# Fitting a minibinder to a Holliday junction resolvase

An isoleucine, its greasy side chain carried on a loop just beyond a helix, makes a handy landmark on our target, the Holliday junction resolvase of Lacticaseibacillus. The starting design is an 87-residue minibinder of strands and helices.

Target sequence: MTQYAQRAFTGEPLEGPIDFRLKIYRPIQKAGSKALKAKKVSGEILPTVKPDLDNVYKAVSDALTGIVYVDDNQVTDLLVIKRYSDNPRVEVEIKGLE

Starting design: MKKLDFSVKYTGNTFKLEVSGLDDEDDTEMTVYAVAAVMEAVFEITKLDELAEIVREFIEEFEDGDEEFDEEALKELMKKIKKALKN

Computed backbone of the complex, before any changes:
């Protein structure tokens, strides 16, 4: 059983270098052929529509500063991607590298 | 606004957040929902009721069609959040 959030957060933000990963799985548009939608599900077609990744990253990283880590200059490894998905969602993973 | 589901895991040196239940009807709102979902997870961690209210008001403005999402709206949201965190 994993305990999360409350336990770790009464402690300290991460202070060393961090690996920051943000993955955005956006919904597939309702318009289009079945063939087109299947290519979006498979990842053969990638989203070139909103959201703009830099806006999402800036907002997320600013929101977590002082909470999960001290300063966003700690980010030494960064991955931000967007994909279509039948299960729209946002995933954030931040890992201390030390 | 549709109810968002989220899970947060913080173990040792790793923080993981997943947010689902995002509305699939409006392509232009995905950034707003992603930001709002992260901020709701943040307020659950920090227990700051003021932060939760700031995020909900931001989302409601876009759901009601009162404002278009843009970079200035994000900056104002982040400014309000930073003030709340200092208190």
């Amino acid at each position: 059983m994993t305990q999360y959030a409350q336990r770790a957060f009464t402690g300290e933000p991460l202070e060393g270098p961090i690996d920051f990963r943000l993955k955005i799985y956006r919904p597939i548009q309702k318009a289009g052929s079945k063939a087109l939608k299947a290519k979006k599900v498979s990842g053969e077609i990638l989203p070139t529509v909103k959201p703009d990744l830099d806006n999402v990253y800036k907002a997320v990283s600013d929101a977590l500063t002082g909470i999960v880590y001290v300063d966003d200059n700690q980010v030494t490894d960064l991955l931000v991607i967007k994909r279509y998905s039948d299960n729209p969602r946002v995933e954030v993973e931040i890992k201390g590298l030390e | 606004m549709k109810k968002l589901d989220f899970s947060v895991k913080y173990t040792g040196n790793t923080f993981k957040l997943e947010v689902s239940g995002l509305d699939d009807e409006d392509d232009t709102e995905m950034t707003v929902y992603a930001v709002a979902a992260v901020m709701e997870a943040v307020f659950e961690i920090t227990k700051l009721d003021e932060l939760a209210e700031i995020v909900r008001e931001f989302i409601e403005e876009f759901e009601d069609g009162d404002e278009e999402f843009d970079e200035e709206a994000l900056k104002e949201l982040m400014k309000k959040i930073k003030k709340a965190l200092k208190n």

Every structure and outcome here comes from computational prediction, and none is measured. Each trial makes one or more swaps in the working design, the best binder so far.

## The binder's strands and first helix

Trial 1 makes L17W/E25A, which lowers predicted affinity relative to the starting design. A bulky ring enters the binder's second strand and a loop loses a negative charge. Neither design has a reliable pose on the target, so contacts cannot explain the drop.

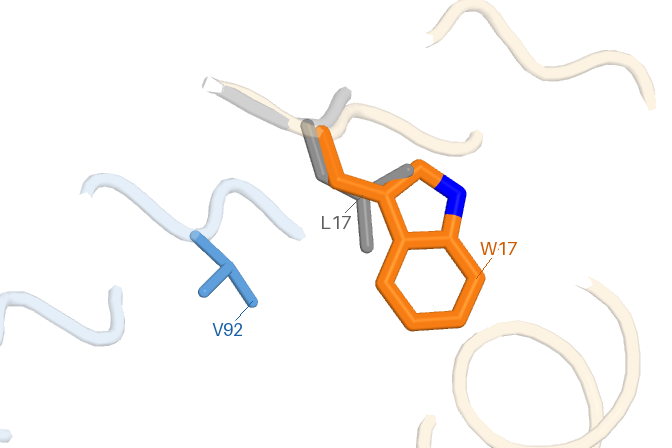
Close-up of L17W near target Val92, with the old side chain gray, the new one orange and target residues blue. Here and below, any dashes link polar atoms that lie close in one sampled model; the text follows the consensus of the predictions, so the two can differ.

With V8L/D27E in place in trial 2, the target is predicted to be engaged about as well as before. Both swaps add a carbon while keeping their chemistry, greasy in the first strand and acidic in the first helix. The pose stays uncertain.

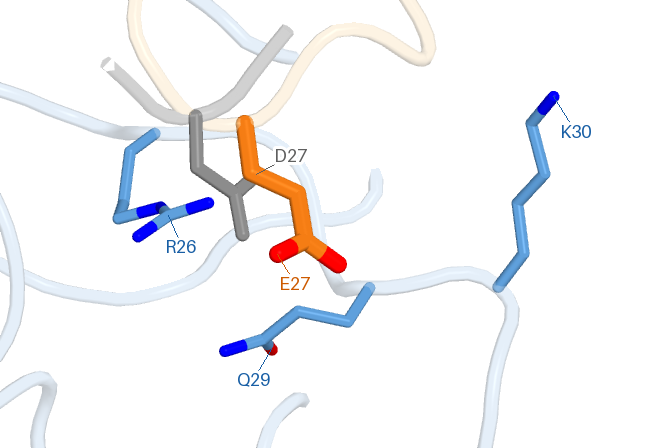
Close-up of D27E with target Arg26, Gln29 and Lys30.

When trial 3 introduces L17E/M39V, modelled binding declines, again without a trustworthy pose. Charging a greasy strand position could be costly, but so could shortening Met39 in the first helix.

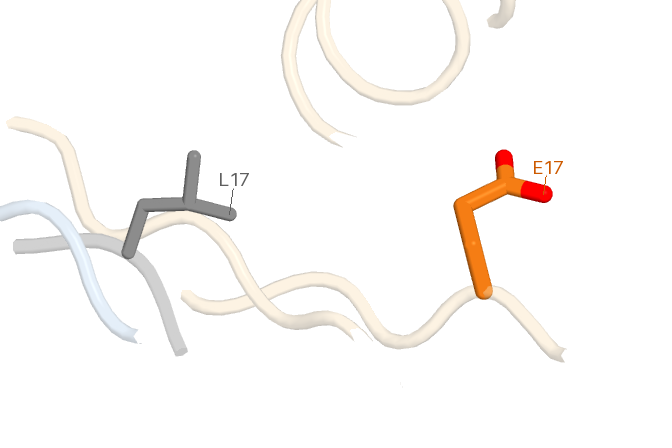
Close-up of L17E, with the old binder laid onto the new pose and no target residue near enough to draw.

Trial 4, D24Q/T46L, keeps predicted affinity near baseline. Neutralizing a loop aspartate and making the end of the first helix greasier does not settle the binder's position.

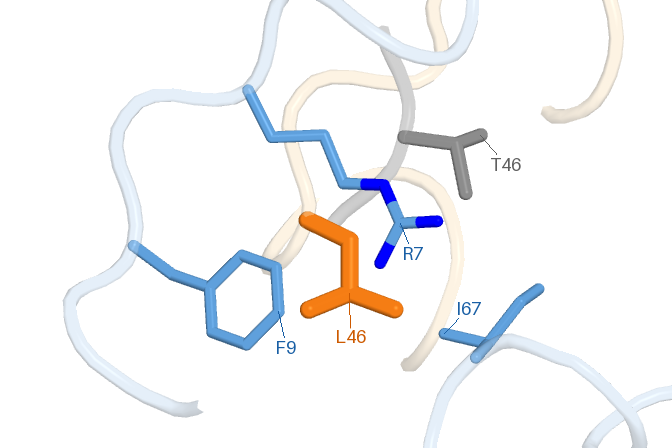
Close-up of T46L with target Arg7, Phe9 and Ile67.

With K9T in trial 5, computed engagement is about the same. Threonine generally suits strands, but trading this first-strand lysine for it leaves the pose unresolved. The starting sequence remains the working design.

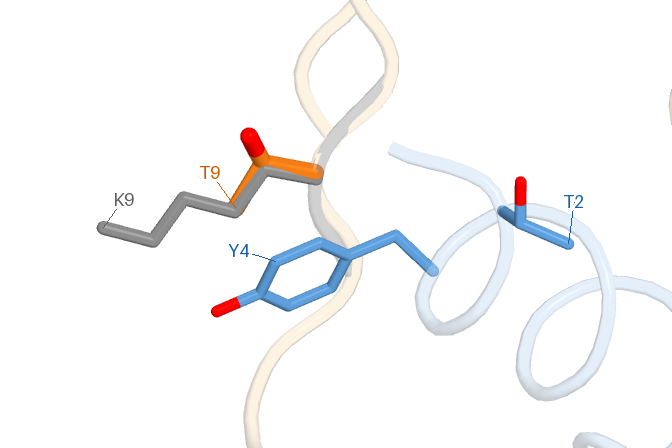
Close-up of K9T with target Thr2 and Tyr4.

When trial 6 introduces M30F/V38I/E44I/T46L, predicted binding improves, and all four swaps are carried forward. A credible pose now appears, with the binder's first helix against the target. Binder Phe30 rests on target Tyr25, Arg26 and Pro27, Ile38 on the target's strand residues Val90 and Val92, and Leu46 on our landmark, Ile67. Binder Ile44 has no lasting contact. A greasier helix plausibly suits these nonpolar patches, though no single swap can take the credit.

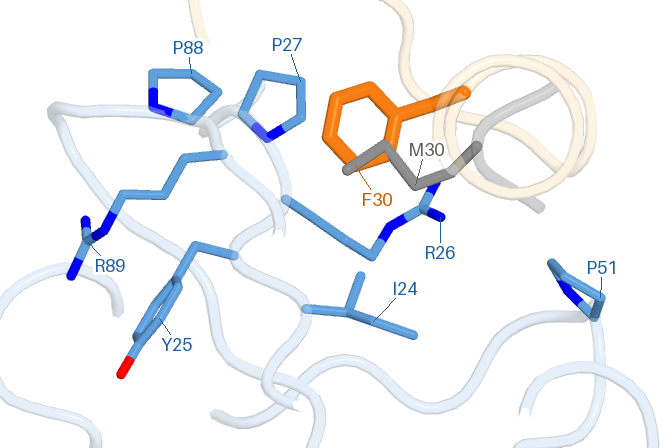
Close-up of M30F with target residues including Tyr25, Arg26 and Pro27.

## The two ends of the first helix

Against this new working design, F43Y in trial 7 leaves predicted affinity at baseline. Binder Tyr43 leans on target Ile67 as the phenylalanine does, and adds a hydrogen bond to the backbone of Ala63. Elsewhere, binder Asp27 gains a hydrogen bond to target Gln29, and binder Thr31 meets Ile24. New polar bonds may only repay the cost of shedding water. Phe43 stays.

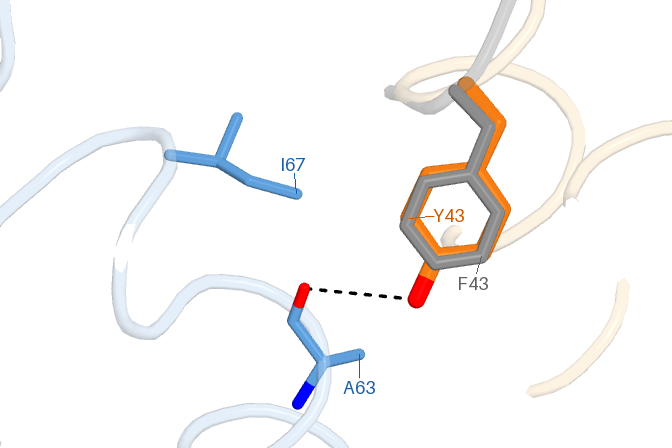
Close-up of F43Y with target Ala63 and Ile67.

With E25V/F30M in trial 8, the target is modelled as equally well engaged. Binder residue 25 only grazes target Pro27 either way. The restored Met30 keeps contact with target Arg26 and Pro27 and trades Tyr25 for Pro51, suggesting that a large nonpolar side chain serves here without being aromatic. The working design is unchanged.

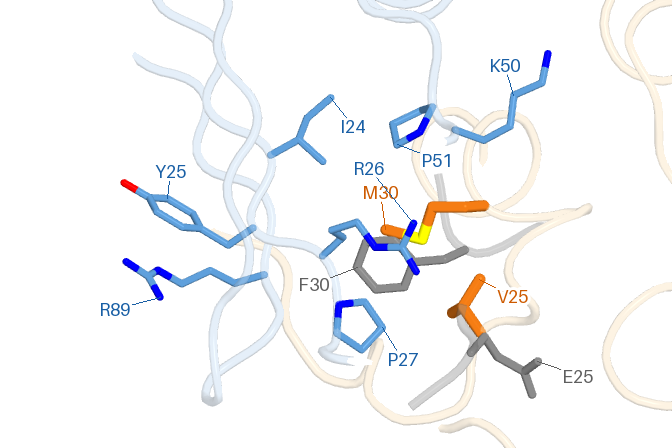
Close-up of E25V/F30M with target residues including Tyr25, Arg26, Pro27 and Pro51.

## The second strand and the loops

When trial 9 introduces L17I, predicted binding improves greatly, and the swap is kept. Binder residue 17 forms a backbone hydrogen bond with target Val92 both before and after, while binder Glu71 loses its hydrogen bond to target Asn55, so contacts do not explain the gain. Isoleucine branches close to the backbone and favors an extended shape, so it may steady the strand that pairs with the target. That would fit the poorer results with tryptophan and glutamate here, although each came with another swap.

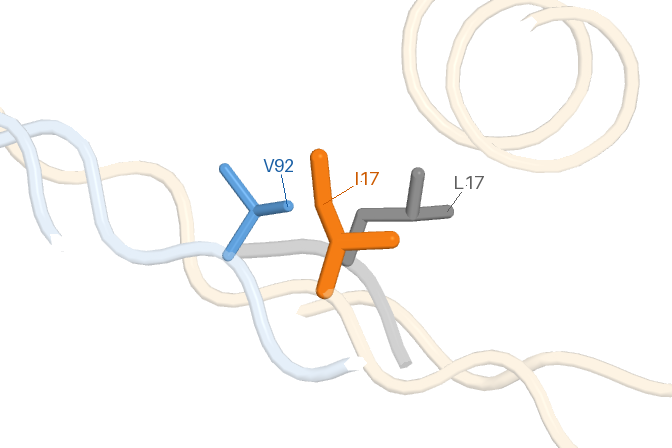
Close-up of L17I with target Val92.

Trial 10, K47L/E50H, lowers predicted affinity relative to the working design. Neither position, in the loop after the binder's first helix or in its second helix, holds a steady target contact before or after. Yet the pose moves, and binder Met78 loses target Ala63. Removing these charges may act indirectly, through the binder's own structure.

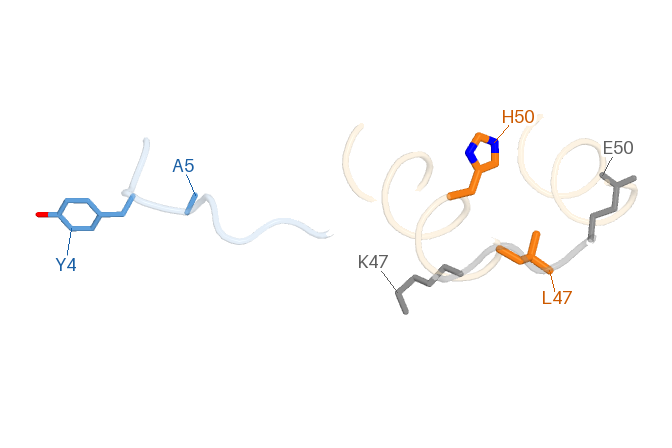
Close-up of K47L/E50H with target Tyr4 and Ala5.

With T14D/E18A/D27T/F43M in trial 11, computed engagement is far worse. On the second strand, Asp14 keeps target Lys95 but loses Glu93. Ala18 removes a like-charge pairing with target Glu91 but gives up packing on Arg89. In the first helix, Thr27 adds target Pro51 to the existing Lys50 contact, while Met43 only brushes Ile67. Thinner packing and aspartate's poor fit to strands are plausible causes, but the swaps cannot be separated.

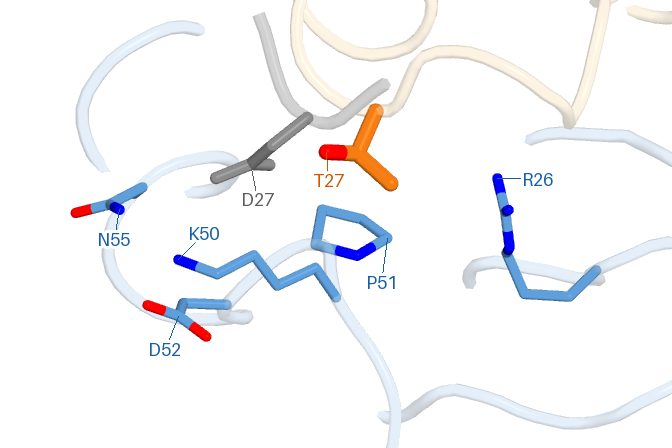
Close-up of D27T with target residues including Lys50, Pro51 and Asp52.

When trial 12 introduces E25L/L48K, predicted binding holds steady. Binder residue 25 loses its faint touch on target Arg26 and Pro27, and residue 48 has no regular target partner either way. These loop positions appear tolerant, and neither swap is kept.

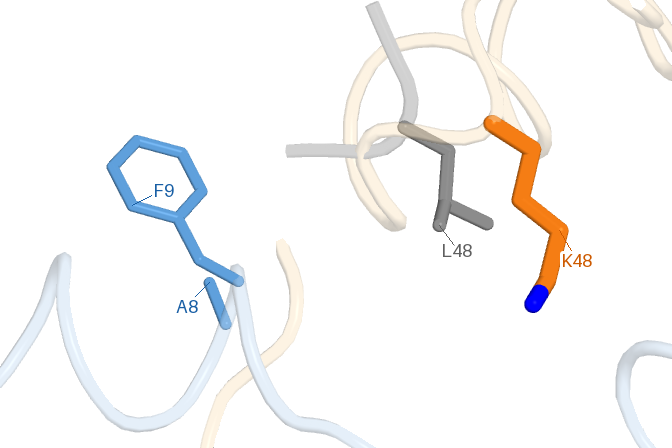
Close-up of L48K with target Ala8 and Phe9.

Trial 13, F15Y/V35T, raises predicted affinity, and both swaps join the working design. Like the phenylalanine, binder Tyr15 sits against target Val68 and pairs through its backbone with Ile94. In the first helix, Thr35 covers target Ala59 and Val60 as the valine does. Each swap brings a hydroxyl with little change of shape, and the unchanged contacts leave the gain unexplained.

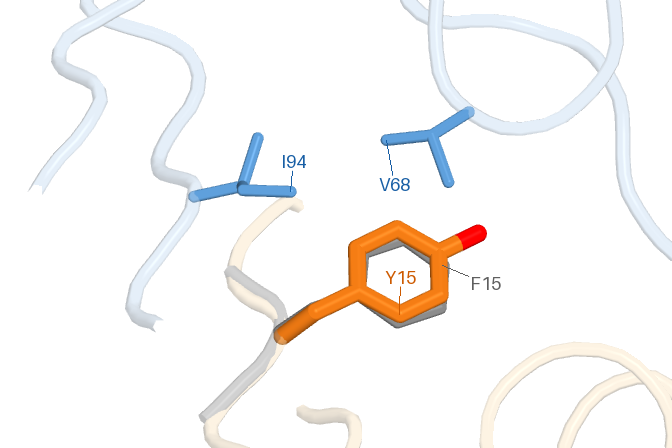
Close-up of F15Y with target Val68 and Ile94.

## The strand's ends and the flanking helices

With S20E/G21E in trial 14, the target is predicted to be engaged far worse than by the working design. At the end of the second strand, Glu20 loses the serine's light touch on target Pro88 and Arg89, while Glu21 newly grazes Pro27. The pose shifts, and Phe6 and Ser7 of the binder's first strand now meet target Val90, with Ser7 also pairing with Val92. Binder Asn13 and Thr14 lose target Gly96 and Lys95. Glycine allows turns that other residues resist, so replacing it may distort this corner.

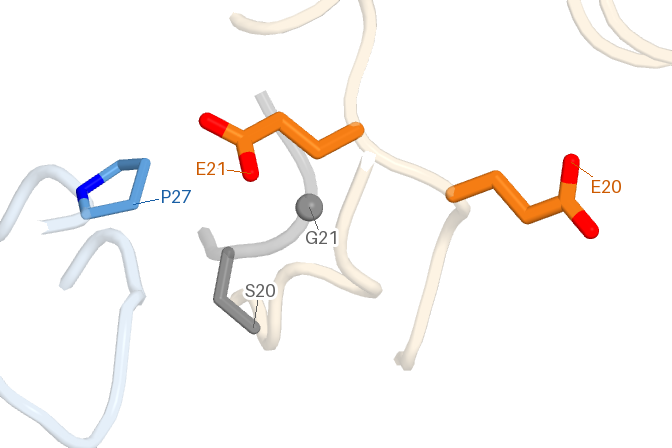
Close-up of S20E/G21E with target Pro27, the old binder laid onto the new pose.

When trial 15 introduces G21E/L85K, modelled binding declines sharply and no reliable pose remains. Gly21 has no steady target contact to lose, but Leu85, in the binder's third helix, lies against target Ile67, a poor partner for a charged lysine. Either swap could be responsible, although G21E is common to this large loss and the previous one.

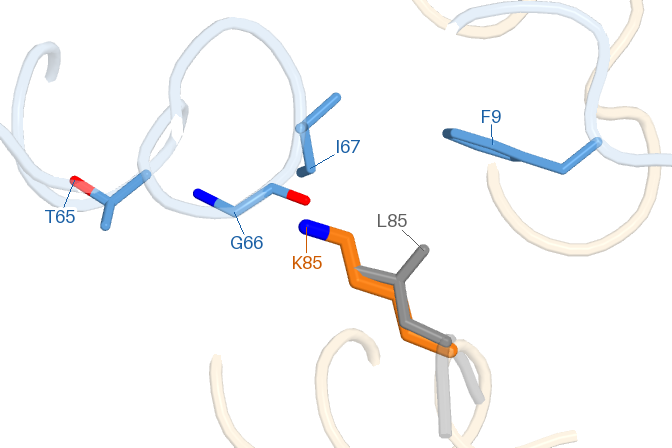
Close-up of L85K with target Phe9, Thr65, Gly66 and Ile67, the variant laid onto the earlier design's pose.

Trial 16, N13M/V19L/S20D/M78T, lowers predicted affinity greatly. Binder Met13 loses the asparagine's hydrogen bonds to target Gly96, Leu19 loses the backbone pairing with Val90, and Asp20 no longer brushes Pro88 or Arg89. In the third helix, Thr78 only skims target Ala63, where methionine covers Asp62 and Ala63. The pose shifts, binder Tyr15 leaves target Val68 and Ile94, and the first strand again takes over the pairing. The swaps appear collectively to dislodge the second strand.

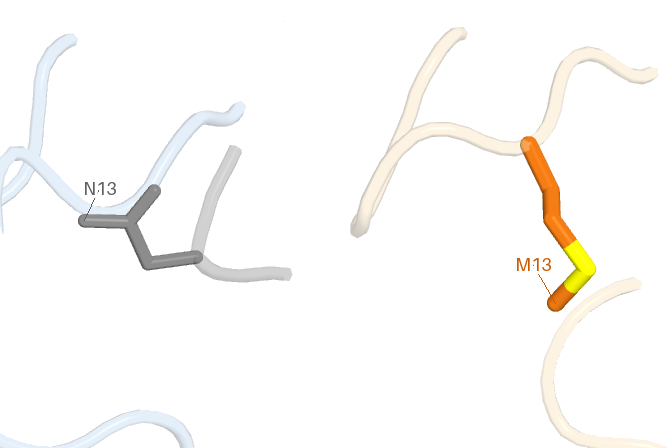
Close-up of N13M, with the old binder laid onto the new pose and no target residue near enough to draw.

With K16R/A34V in trial 17, computed engagement matches the working design. Binder Arg16 adds a salt bridge to the lysine's packing on target Glu93, and Val34 reaches target Val90, which the alanine does not. Binder Asp24 also gains a salt bridge with target Arg26. Such bridges may be worth little if exposed to water, and the swaps are not kept.

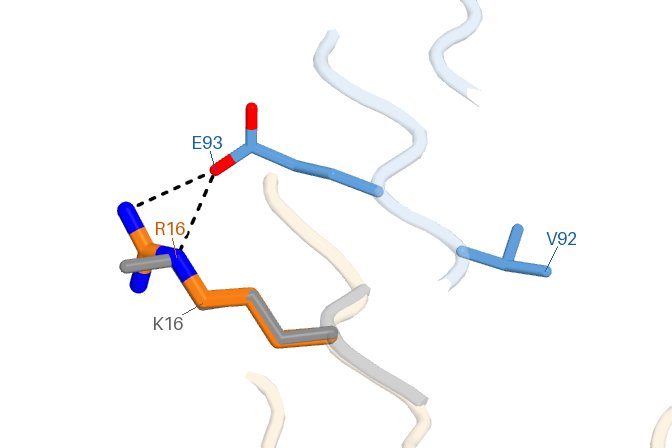
Close-up of K16R with target Val92 and Glu93.

## The whole interface

The best design comes from trial 13 and carries F15Y/L17I/M30F/V35T/V38I/E44I/T46L. It has a confident modelled interface and is predicted to bind far better than the start.

Final design: MKKLDFSVKYTGNTYKIEVSGLDDEDDTEFTVYATAAIMEAVFIILKLDELAEIVREFIEEFEDGDEEFDEEALKELMKKIKKALKN

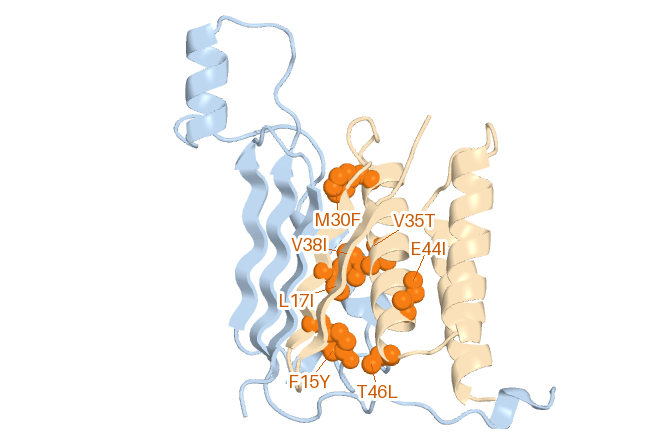
The final complex, with the target pale blue, the binder pale orange and side chains that differ from the start shown as orange spheres.

The predictions favor a binder that pairs a strand with the target's last strand. Binder Asn13, Tyr15, Ile17 and Val19 make backbone hydrogen bonds with target Gly96, Ile94, Val92 and Val90, respectively. Isoleucine at 17 is the one gain traced to a single swap, and an aromatic ring at 15 covers target Val68.

Alongside, they favor a largely nonpolar helix face. A large side chain at binder position 30 meets target Ile24, Pro51, Val56 and Val90. The compact Thr35 covers Ala59 and Val60, and Ile38 sits against Val60, Leu64 and Val92. Binder Met39 and Met78 cover target Ala63, Val42 meets Val68, and the greasy Phe43 and Leu85 rest on Ile67.

The predictions argue for caution with acidic swaps along the second strand, replacement of Gly21, and shorter or charged side chains facing target Ala63 and Ile67, though each of these warnings comes from combined swaps. Extra hydrogen bonds and salt bridges bring no clear predicted benefit here, so the priority is to preserve the strand pairing and the nonpolar packing beside it.